Engineer: The target is the copper iron binding protein from Helicobacter cetorum: MKASFFVPTITSGSCIERLESYIGDLDGVSHVDVSVAKKKVLVKFSSATSTKAIVEAIRDAGYEAMFNAEEDF

The starting nanobody, numbered sequentially along its chain, is: QVQLVESGGGLVQAGGSLRLSCAASGRTFSINLMGWFRQAPGKEREFVAAIKWRGGSTYYADSVKGRFTISRDNAKNTVYLQMNSLKPEDTAVYYCAAEVVDYTGGGKDYVTYWGQGTQVTVSS

Folding the sequences together gives this model.
């Protein structure tokens, strides 16, 4: 499964490692792609986690998140 | 529940201005962040601007900085996007979105609500 999240409060590349660590620590997450320029995080994951858990991880890292339900690949 | 209604879209000449509005209704006291996004045909939805509901901090995509201004009216639960110096590449459906805290699941849940979108067309 893939999901994307807008993270408008990303300000610099220093955010990448923290976001990758928090999201990547969730069981079932296989890939995290952070775009500072697009203020966007793409996550590949299994049914072992959920978009709700991913949003919580982004917020635990100190950022705001808006789930992009309309973007589908 | 939060409902979002966008308005103010339309056709405008390049170099012109347009003001979008997004009215929030329902359980609006739980809104944390509101913003604007856009999607052109065949392209990914992209971030445009956001404003924190408390404190009023604003965030902009690089492509719109200096041309677009997000603001809010607390009394009306409404956010605005003032779009100046419009370019044909700004043509898109513009969506309002809100991140809210939802307590109905027995804890804190952060849920994103999306509006239906309003078309902005910038002709050369």
């Amino acid at each position: 499964m893939k999901a994307s999240f807008f993270v408008p409060t990303i300000t610099s590349g220093s955010c990448i490692e923290r976001l990758e660590s928090y999201i990547g620590d969730l069981d079932g997450v296989s890939h995290v792609d952070v775009s500072v320029a697009k203020k966007k995080v793409l996550v590949k994951f299994s049914s072992a986690t959920s978009t709700k858990a991913i949003v919580e991880a982004i917020r635990d890292a100190g950022y705001e998140a808006m789930f992009n339900a309309e973007e589908d690949f | 529940q939060v409902q979002l209604v966008e308005s103010g879209g339309g056709l405008v000449q390049a170099g012109g201005s347009l003001r979008l509005s997004c009215a929030a209704s329902g359980r609006t006291f739980s809104i944390n962040l509101m913003g604007w996004f856009r999607q052109a045909p065949g392209k990914e939805r992209e971030f445009v601007a956001a404003i924190k509901w408390r404190g009023g901090s604003t965030y902009y995509a690089d492509s719109v900085k200096g041309r677009f201004t997000i603001s809010r009216d607390n009394a009306k639960n409404t956010v605005y996007l003032q779009m100046n110096s419009l370019k044909p590449e700004d043509t898109a459906v513009y969506y309002c979105a809100a991140e809210v805290v939802d307590y109905t699941g027995g804890g804190k849940d952060y849920v994103t609500y999306w509006g239906q979108g309003t078309q902005v067309t910038v002709s050369s």

Analyst: All structures and outcomes here are computed, and none has been confirmed by experiment.

Engineer: Imagine p.Asn32Thr/p.Tyr59Leu/p.Tyr110Asp. In CDR1, Asn32 hydrogen-bonds to target Glu64. CDR2's Tyr59 lies against target Pro8 and Thr9, and CDR3's Tyr110 against target Arg59. How would affinity compare with the start?

Analyst: Predicted affinity is lower, with no reliable pose. Losing two aromatic surfaces may hurt, but the substitutions can't be judged separately. The starting design stays.

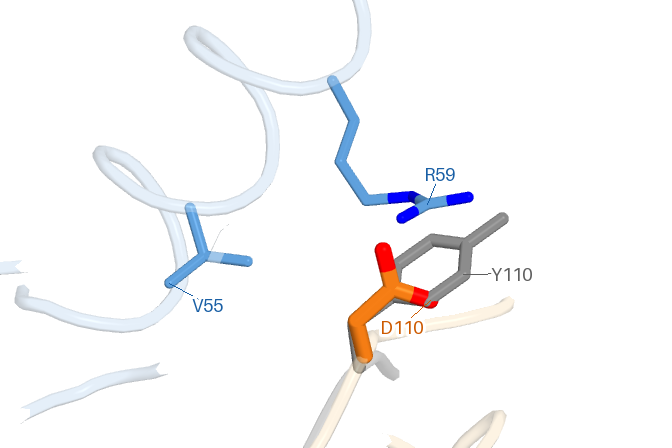
The p.Tyr110Asp site, overlaid on the earlier pose near target Val55 and Arg59, with the old side chain gray, the new one orange and target residues blue. These views use one predicted model apiece and draw its polar contacts as dashes; the text counts only contacts that most of the models share.

Engineer: Gly55 in CDR2 has no stable target contact. Is p.Gly55Asp better, worse or the same?

Analyst: Better in the prediction, so it becomes the best design so far. Asp55 makes no lasting contact either. Binder Tyr59 gains target Thr11, while binder Arg45 loses target Glu70. The contacts don't clearly explain the gain.

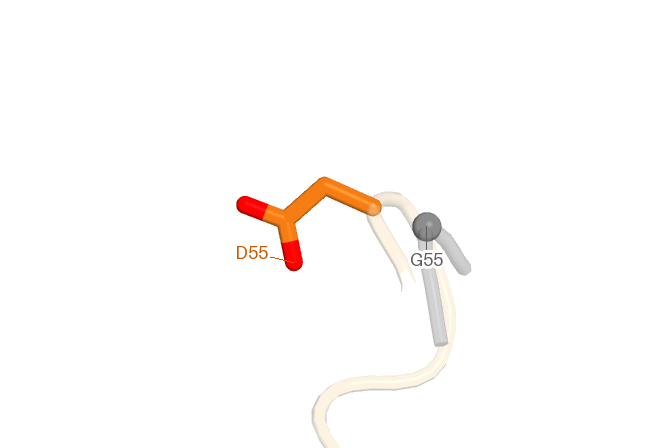
The p.Gly55Asp site, with no target residue close enough to draw.

Engineer: CDR3's Thr112 touches target Met66 and Phe67 and hydrogen-bonds to the latter's backbone. Where does p.Thr112Tyr land against the best design so far?

Analyst: Below it in predicted binding. Tyrosine touches both residues but loses the hydrogen bond. Binder Asp62 gains a salt bridge to target Lys39, while binder Asn32 loses its bond to target Glu64. A small hydroxyl side chain probably fits better beside this target strand.

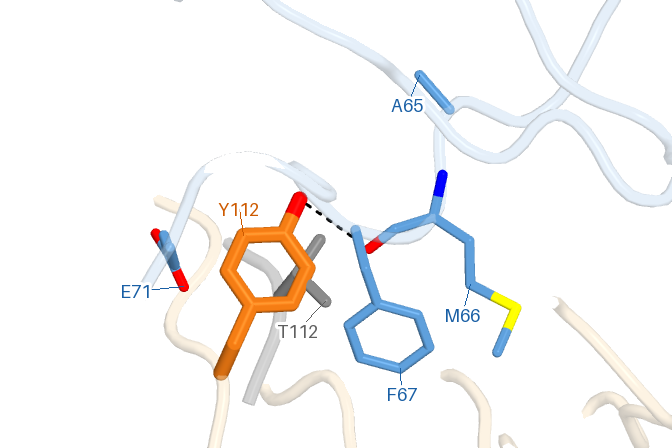
The p.Thr112Tyr substitution with target Ala65, Met66, Phe67 and Glu71.

Engineer: Keep or toss p.Gly35Tyr/p.Glu99Asn/p.Tyr110Leu? CDR1's Gly35 grazes target Met66, and Tyr110 rests on target Arg59. CDR3's Glu99 forms a salt bridge with that arginine, touches target Met66 and sits near the like-charged target Glu64.

Analyst: Toss; predicted binding is far worse, and no dependable pose emerges. Tyrosine may not fit in a glycine's space, though either other substitution could be responsible.

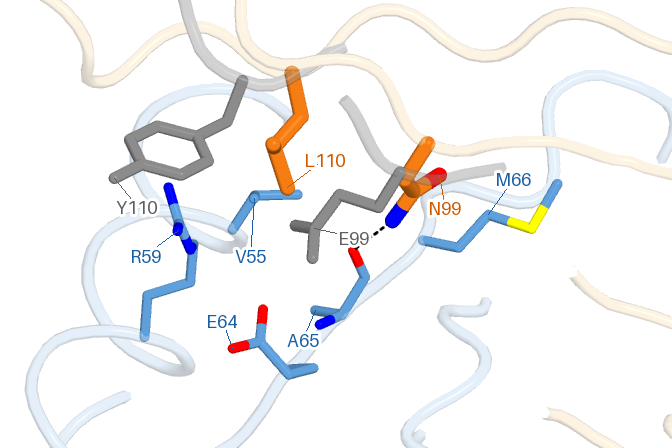
The p.Glu99Asn/p.Tyr110Leu substitutions with target Val55, Arg59, Glu64, Ala65 and Met66.

Engineer: Suppose we make p.Lys52His/p.Ala97Tyr/p.Glu99Met. The binder's CDR2 Lys52 touches target Thr9, while CDR3's Ala97 and Glu99 meet target Met66, with Glu99 also bridging to target Arg59. What happens to affinity?

Analyst: It is predicted to fall sharply, leaving the pose uncertain. Extra bulk could crowd target Met66, but no substitution is isolated.

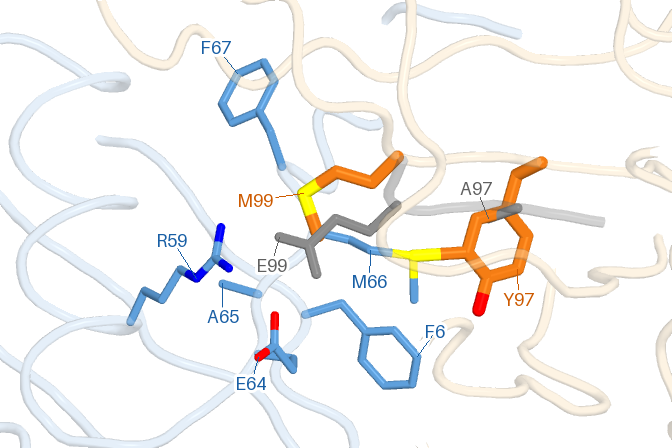
The p.Ala97Tyr/p.Glu99Met substitutions with target Phe6, Arg59, Glu64, Ala65, Met66 and Phe67.

Engineer: Is p.Tyr59Trp/p.Tyr110Arg/p.Thr112Ile better, worse or the same? Tyr59 covers target Pro8, Thr9 and Thr11, Tyr110 meets target Arg59, and Thr112 holds target Met66 and Phe67.

Analyst: Far worse, by prediction, with no trustworthy pose. Arginine could repel target Arg59, isoleucine lacks threonine's hydroxyl, and tryptophan needs more room. Any of these might contribute.

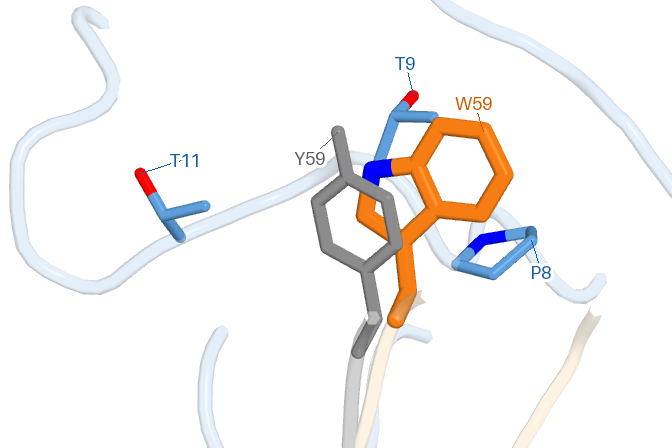
The p.Tyr59Trp substitution with target Pro8, Thr9 and Thr11.

Engineer: Leu33 in CDR1 nestles against target Pro8, Glu64 and Met66. Where does p.Leu33Ala land?

Analyst: Below the best design so far in modelled binding. The pose shifts, and Ala33 meets target Phe67 instead. Binder Asn32 loses target Glu64, and framework Phe37 and Phe47 lose target Met66 and Pro8, respectively. Leucine's hydrophobic bulk seems to keep the binder seated.

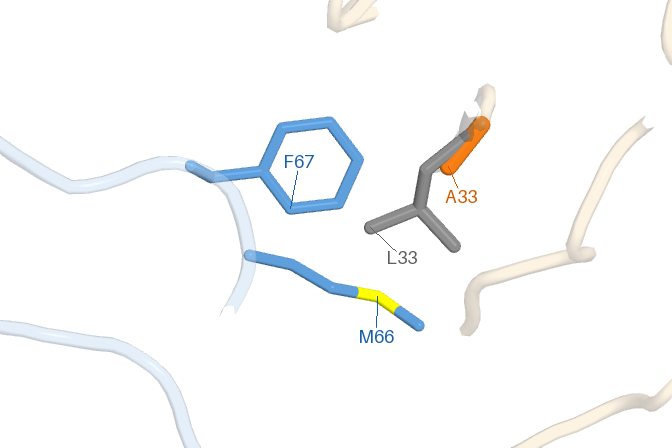
The p.Leu33Ala substitution near target Met66 and Phe67, with the old binder overlaid on the new pose.

Engineer: Keep or toss p.Asn32Thr/p.Glu99Pro? Asn32 bonds to target Glu64, while Glu99 sits near that acid, bridges to target Arg59 and touches target Met66.

Analyst: Keep; predicted binding improves, making this the best design so far. Thr32 preserves the hydrogen bond. Pro99 still touches target Met66 but gives up the salt bridge, and binder Tyr110 gains target Val55 and Glu56. Removing charge repulsion or stiffening CDR3 may help, though neither substitution earns the credit alone.

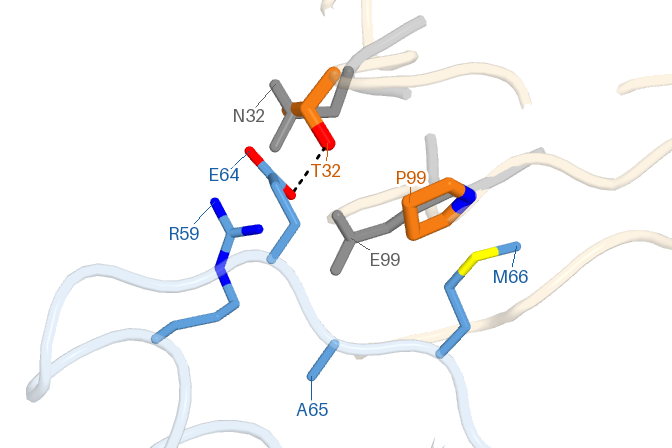
The p.Asn32Thr/p.Glu99Pro substitutions with target Arg59, Glu64, Ala65 and Met66.

Engineer: Picture only p.Val111Asn, at a CDR3 position without a consistent target contact. How would affinity compare?

Analyst: Predicted affinity is roughly unchanged. Asn111 finds no regular partner either, which may explain the indifference. Valine stays.

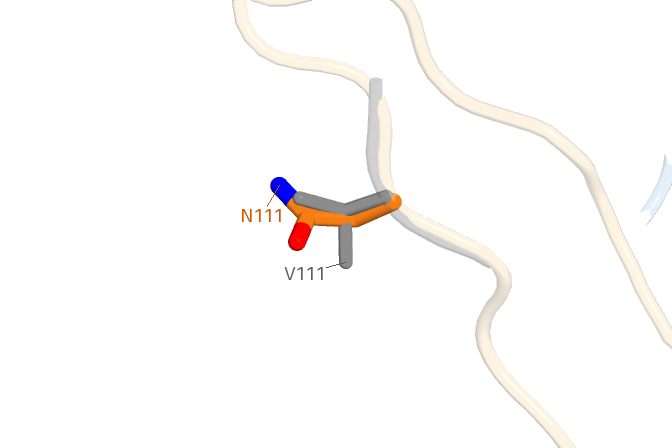
The p.Val111Asn site, with no target residue within drawing range.

Engineer: Thr32 bonds to target Glu64, and CDR3's Lys108 makes a backbone hydrogen bond to target Lys52. Is p.Thr32Asp/p.Lys108Glu better, worse or the same?

Analyst: Worse, as modelled. Both hydrogen bonds disappear. Asp32 now sits near target Glu64, and Glu108 near target Glu56, so repulsion between acids is plausible at either site.

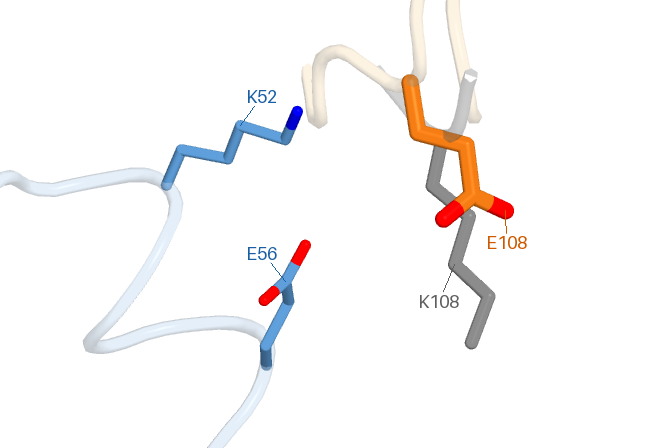
The p.Lys108Glu substitution with target Lys52 and Glu56.

Engineer: Where does p.Ser57Asp land? This CDR2 serine has no persistent target contact.

Analyst: On par in the prediction. Aspartate also makes none, so its charge probably matters little here. Serine stays.

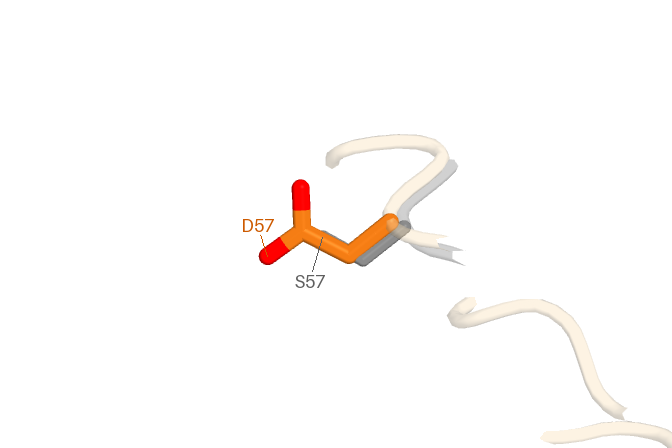
The p.Ser57Asp site, with no target residue near enough to show.

Engineer: Keep or toss p.Asp109Tyr/p.Tyr110Leu/p.Thr112Ser, all in CDR3? Asp109 brushes target Lys52, Tyr110 spans target Val55, Glu56 and Arg59, and Thr112 touches target Met66 and bonds to the target's Phe67 backbone.

Analyst: Toss; computed binding is much weaker, with no credible pose. Leucine may cover the target helix less well than tyrosine, and Asp109's charge is no longer there to complement target Lys52. The effects can't be separated.

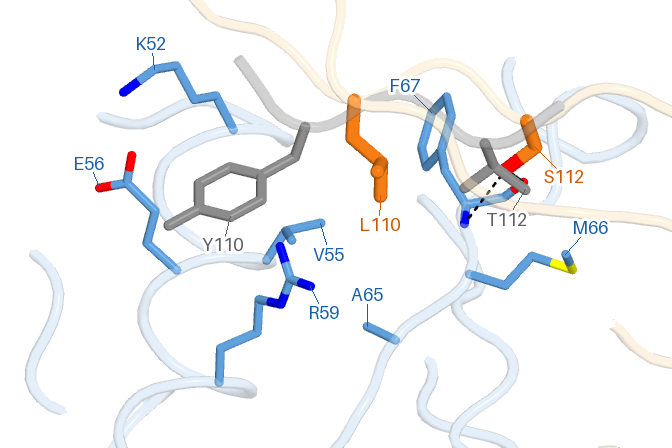
The p.Tyr110Leu/p.Thr112Ser substitutions with target Lys52, Val55, Glu56, Arg59, Ala65, Met66 and Phe67.

Engineer: Imagine p.Thr104Val/p.Lys108Pro/p.Val111Asn, also in CDR3. Thr104 and Val111 lack stable contacts, while Lys108 has its backbone bond to target Lys52. How would affinity compare?

Analyst: Predicted affinity is higher, and this becomes the best design so far. Val104 has no steady partner, Pro108 skims target Glu56, and Asn111 now hydrogen-bonds to target Lys52. Since p.Val111Asn alone was neutral, its companions seem to matter, perhaps by shaping the loop so that asparagine can reach.

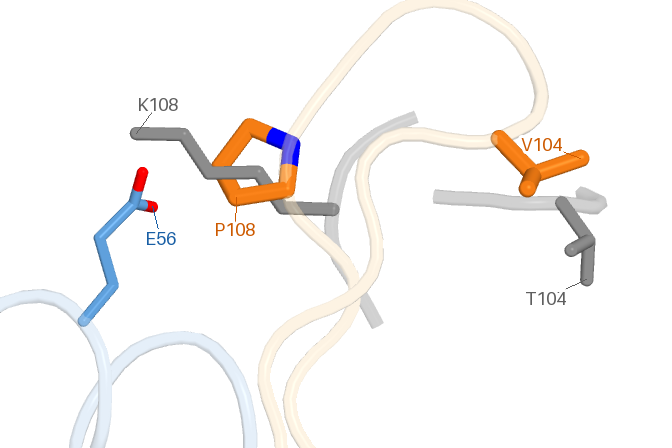
The p.Thr104Val/p.Lys108Pro substitutions with target Glu56.

Engineer: Is p.Thr32Asn/p.Pro99Arg better, worse or the same? Thr32 bonds to target Glu64, and Pro99 rests on target Met66.

Analyst: Far worse in the prediction, and the pose is unresolved. Asn32 was tolerated earlier, so suspicion falls on Arg99, a long, positive side chain near target Arg59. That remains an inference.

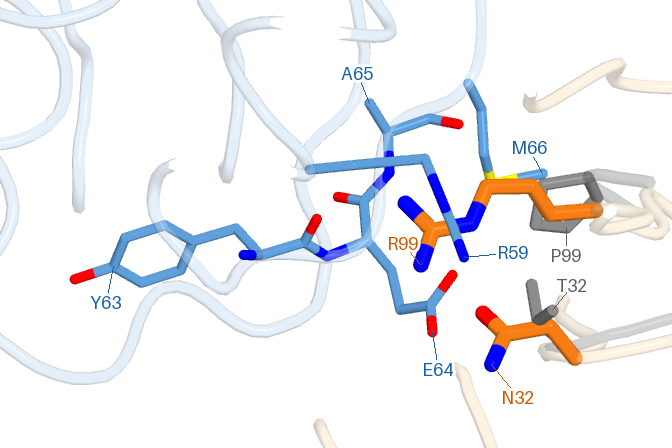
The p.Thr32Asn/p.Pro99Arg substitutions, overlaid on the earlier pose with target Arg59, Tyr63, Glu64, Ala65 and Met66.

Engineer: Binder Lys52 lies against target Thr9, and Ala97 only grazes target Met66. Where does p.Lys52Asn/p.Ala97Thr land?

Analyst: Far below the best design so far in predicted binding. Asn52 loses target Thr9 and just brushes target Glu64, while Thr97 presses on target Met66. Binder Tyr59 loses target Thr11, and binder Arg45 loses target Glu70. Lost reach at 52 or added bulk at 97 could be responsible.

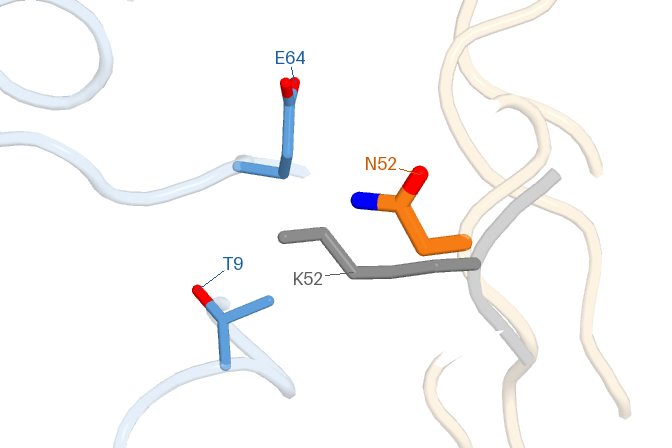
The p.Lys52Asn substitution with target Thr9 and Glu64.

Engineer: Keep or toss p.Pro108Glu/p.Asn111Ile/p.Thr112Ser? Pro108 skims target Glu56, Asn111 bonds to target Lys52, and Thr112 touches target Met66 while bonding to the target's Phe67 backbone.

Analyst: Toss; predicted binding worsens. Glu108 makes a backbone bond to target Lys52 but brings its charge near target Glu56. Ile111 has no stable contact, and Ser112 keeps the backbone bond but loses target Met66. Repulsion and lost contacts may each contribute.

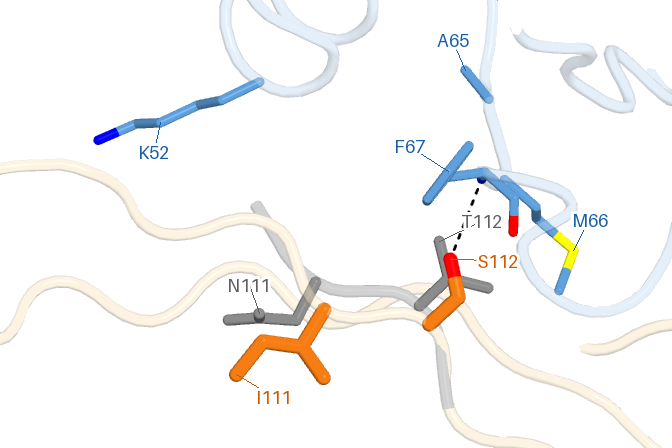
The p.Asn111Ile/p.Thr112Ser substitutions with target Lys52, Ala65, Met66 and Phe67.

Engineer: Which candidate is best overall?

Analyst: The one carrying p.Asn32Thr/p.Gly55Asp/p.Glu99Pro/p.Thr104Val/p.Lys108Pro/p.Val111Asn. It is predicted to bind far better than the start, with moderate confidence in its interface.

Its sequence is: QVQLVESGGGLVQAGGSLRLSCAASGRTFSITLMGWFRQAPGKEREFVAAIKWRDGSTYYADSVKGRFTISRDNAKNTVYLQMNSLKPEDTAVYYCAAPVVDYVGGGPDYNTYWGQGTQVTVSS

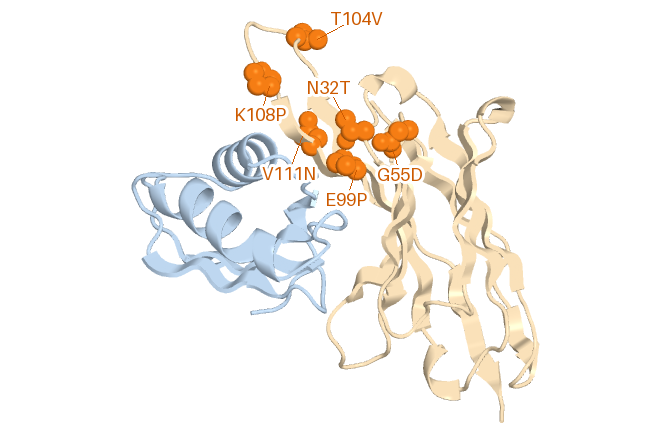
The final complex, with the target pale blue, the binder pale orange and side chains that differ from the start as orange spheres.

Engineer: What does this target want from a binder?

Analyst: The predictions favor hydrophobic cover over target Phe6, Pro8 and Met66, supplied by binder Leu33, Pro99 and framework Phe37, Phe47 and Trp114. They also favor keeping binder Tyr59 and Lys52 along the target loop around Thr9, and binder Tyr110 across the target helix at Val55, Glu56 and Arg59.

The preferred polar contacts are a neutral hydrogen-bond donor at binder position 32 for target Glu64, threonine at 112 for the target's Phe67 backbone, and binder Asp109 and Asn111 for target Lys52. Framework Glu44 pairs with target Lys40 in the model. Proline at 99 and 108 is favored, though only as part of combinations.

Single substitutions argue against shrinking binder Leu33 or putting a bulky ring at 112. With less certainty, since these came in groups, the predictions disfavor bulk at binder positions 35 and 97, acids at 32 and 108, arginine near target Arg59, and replacing either interface tyrosine.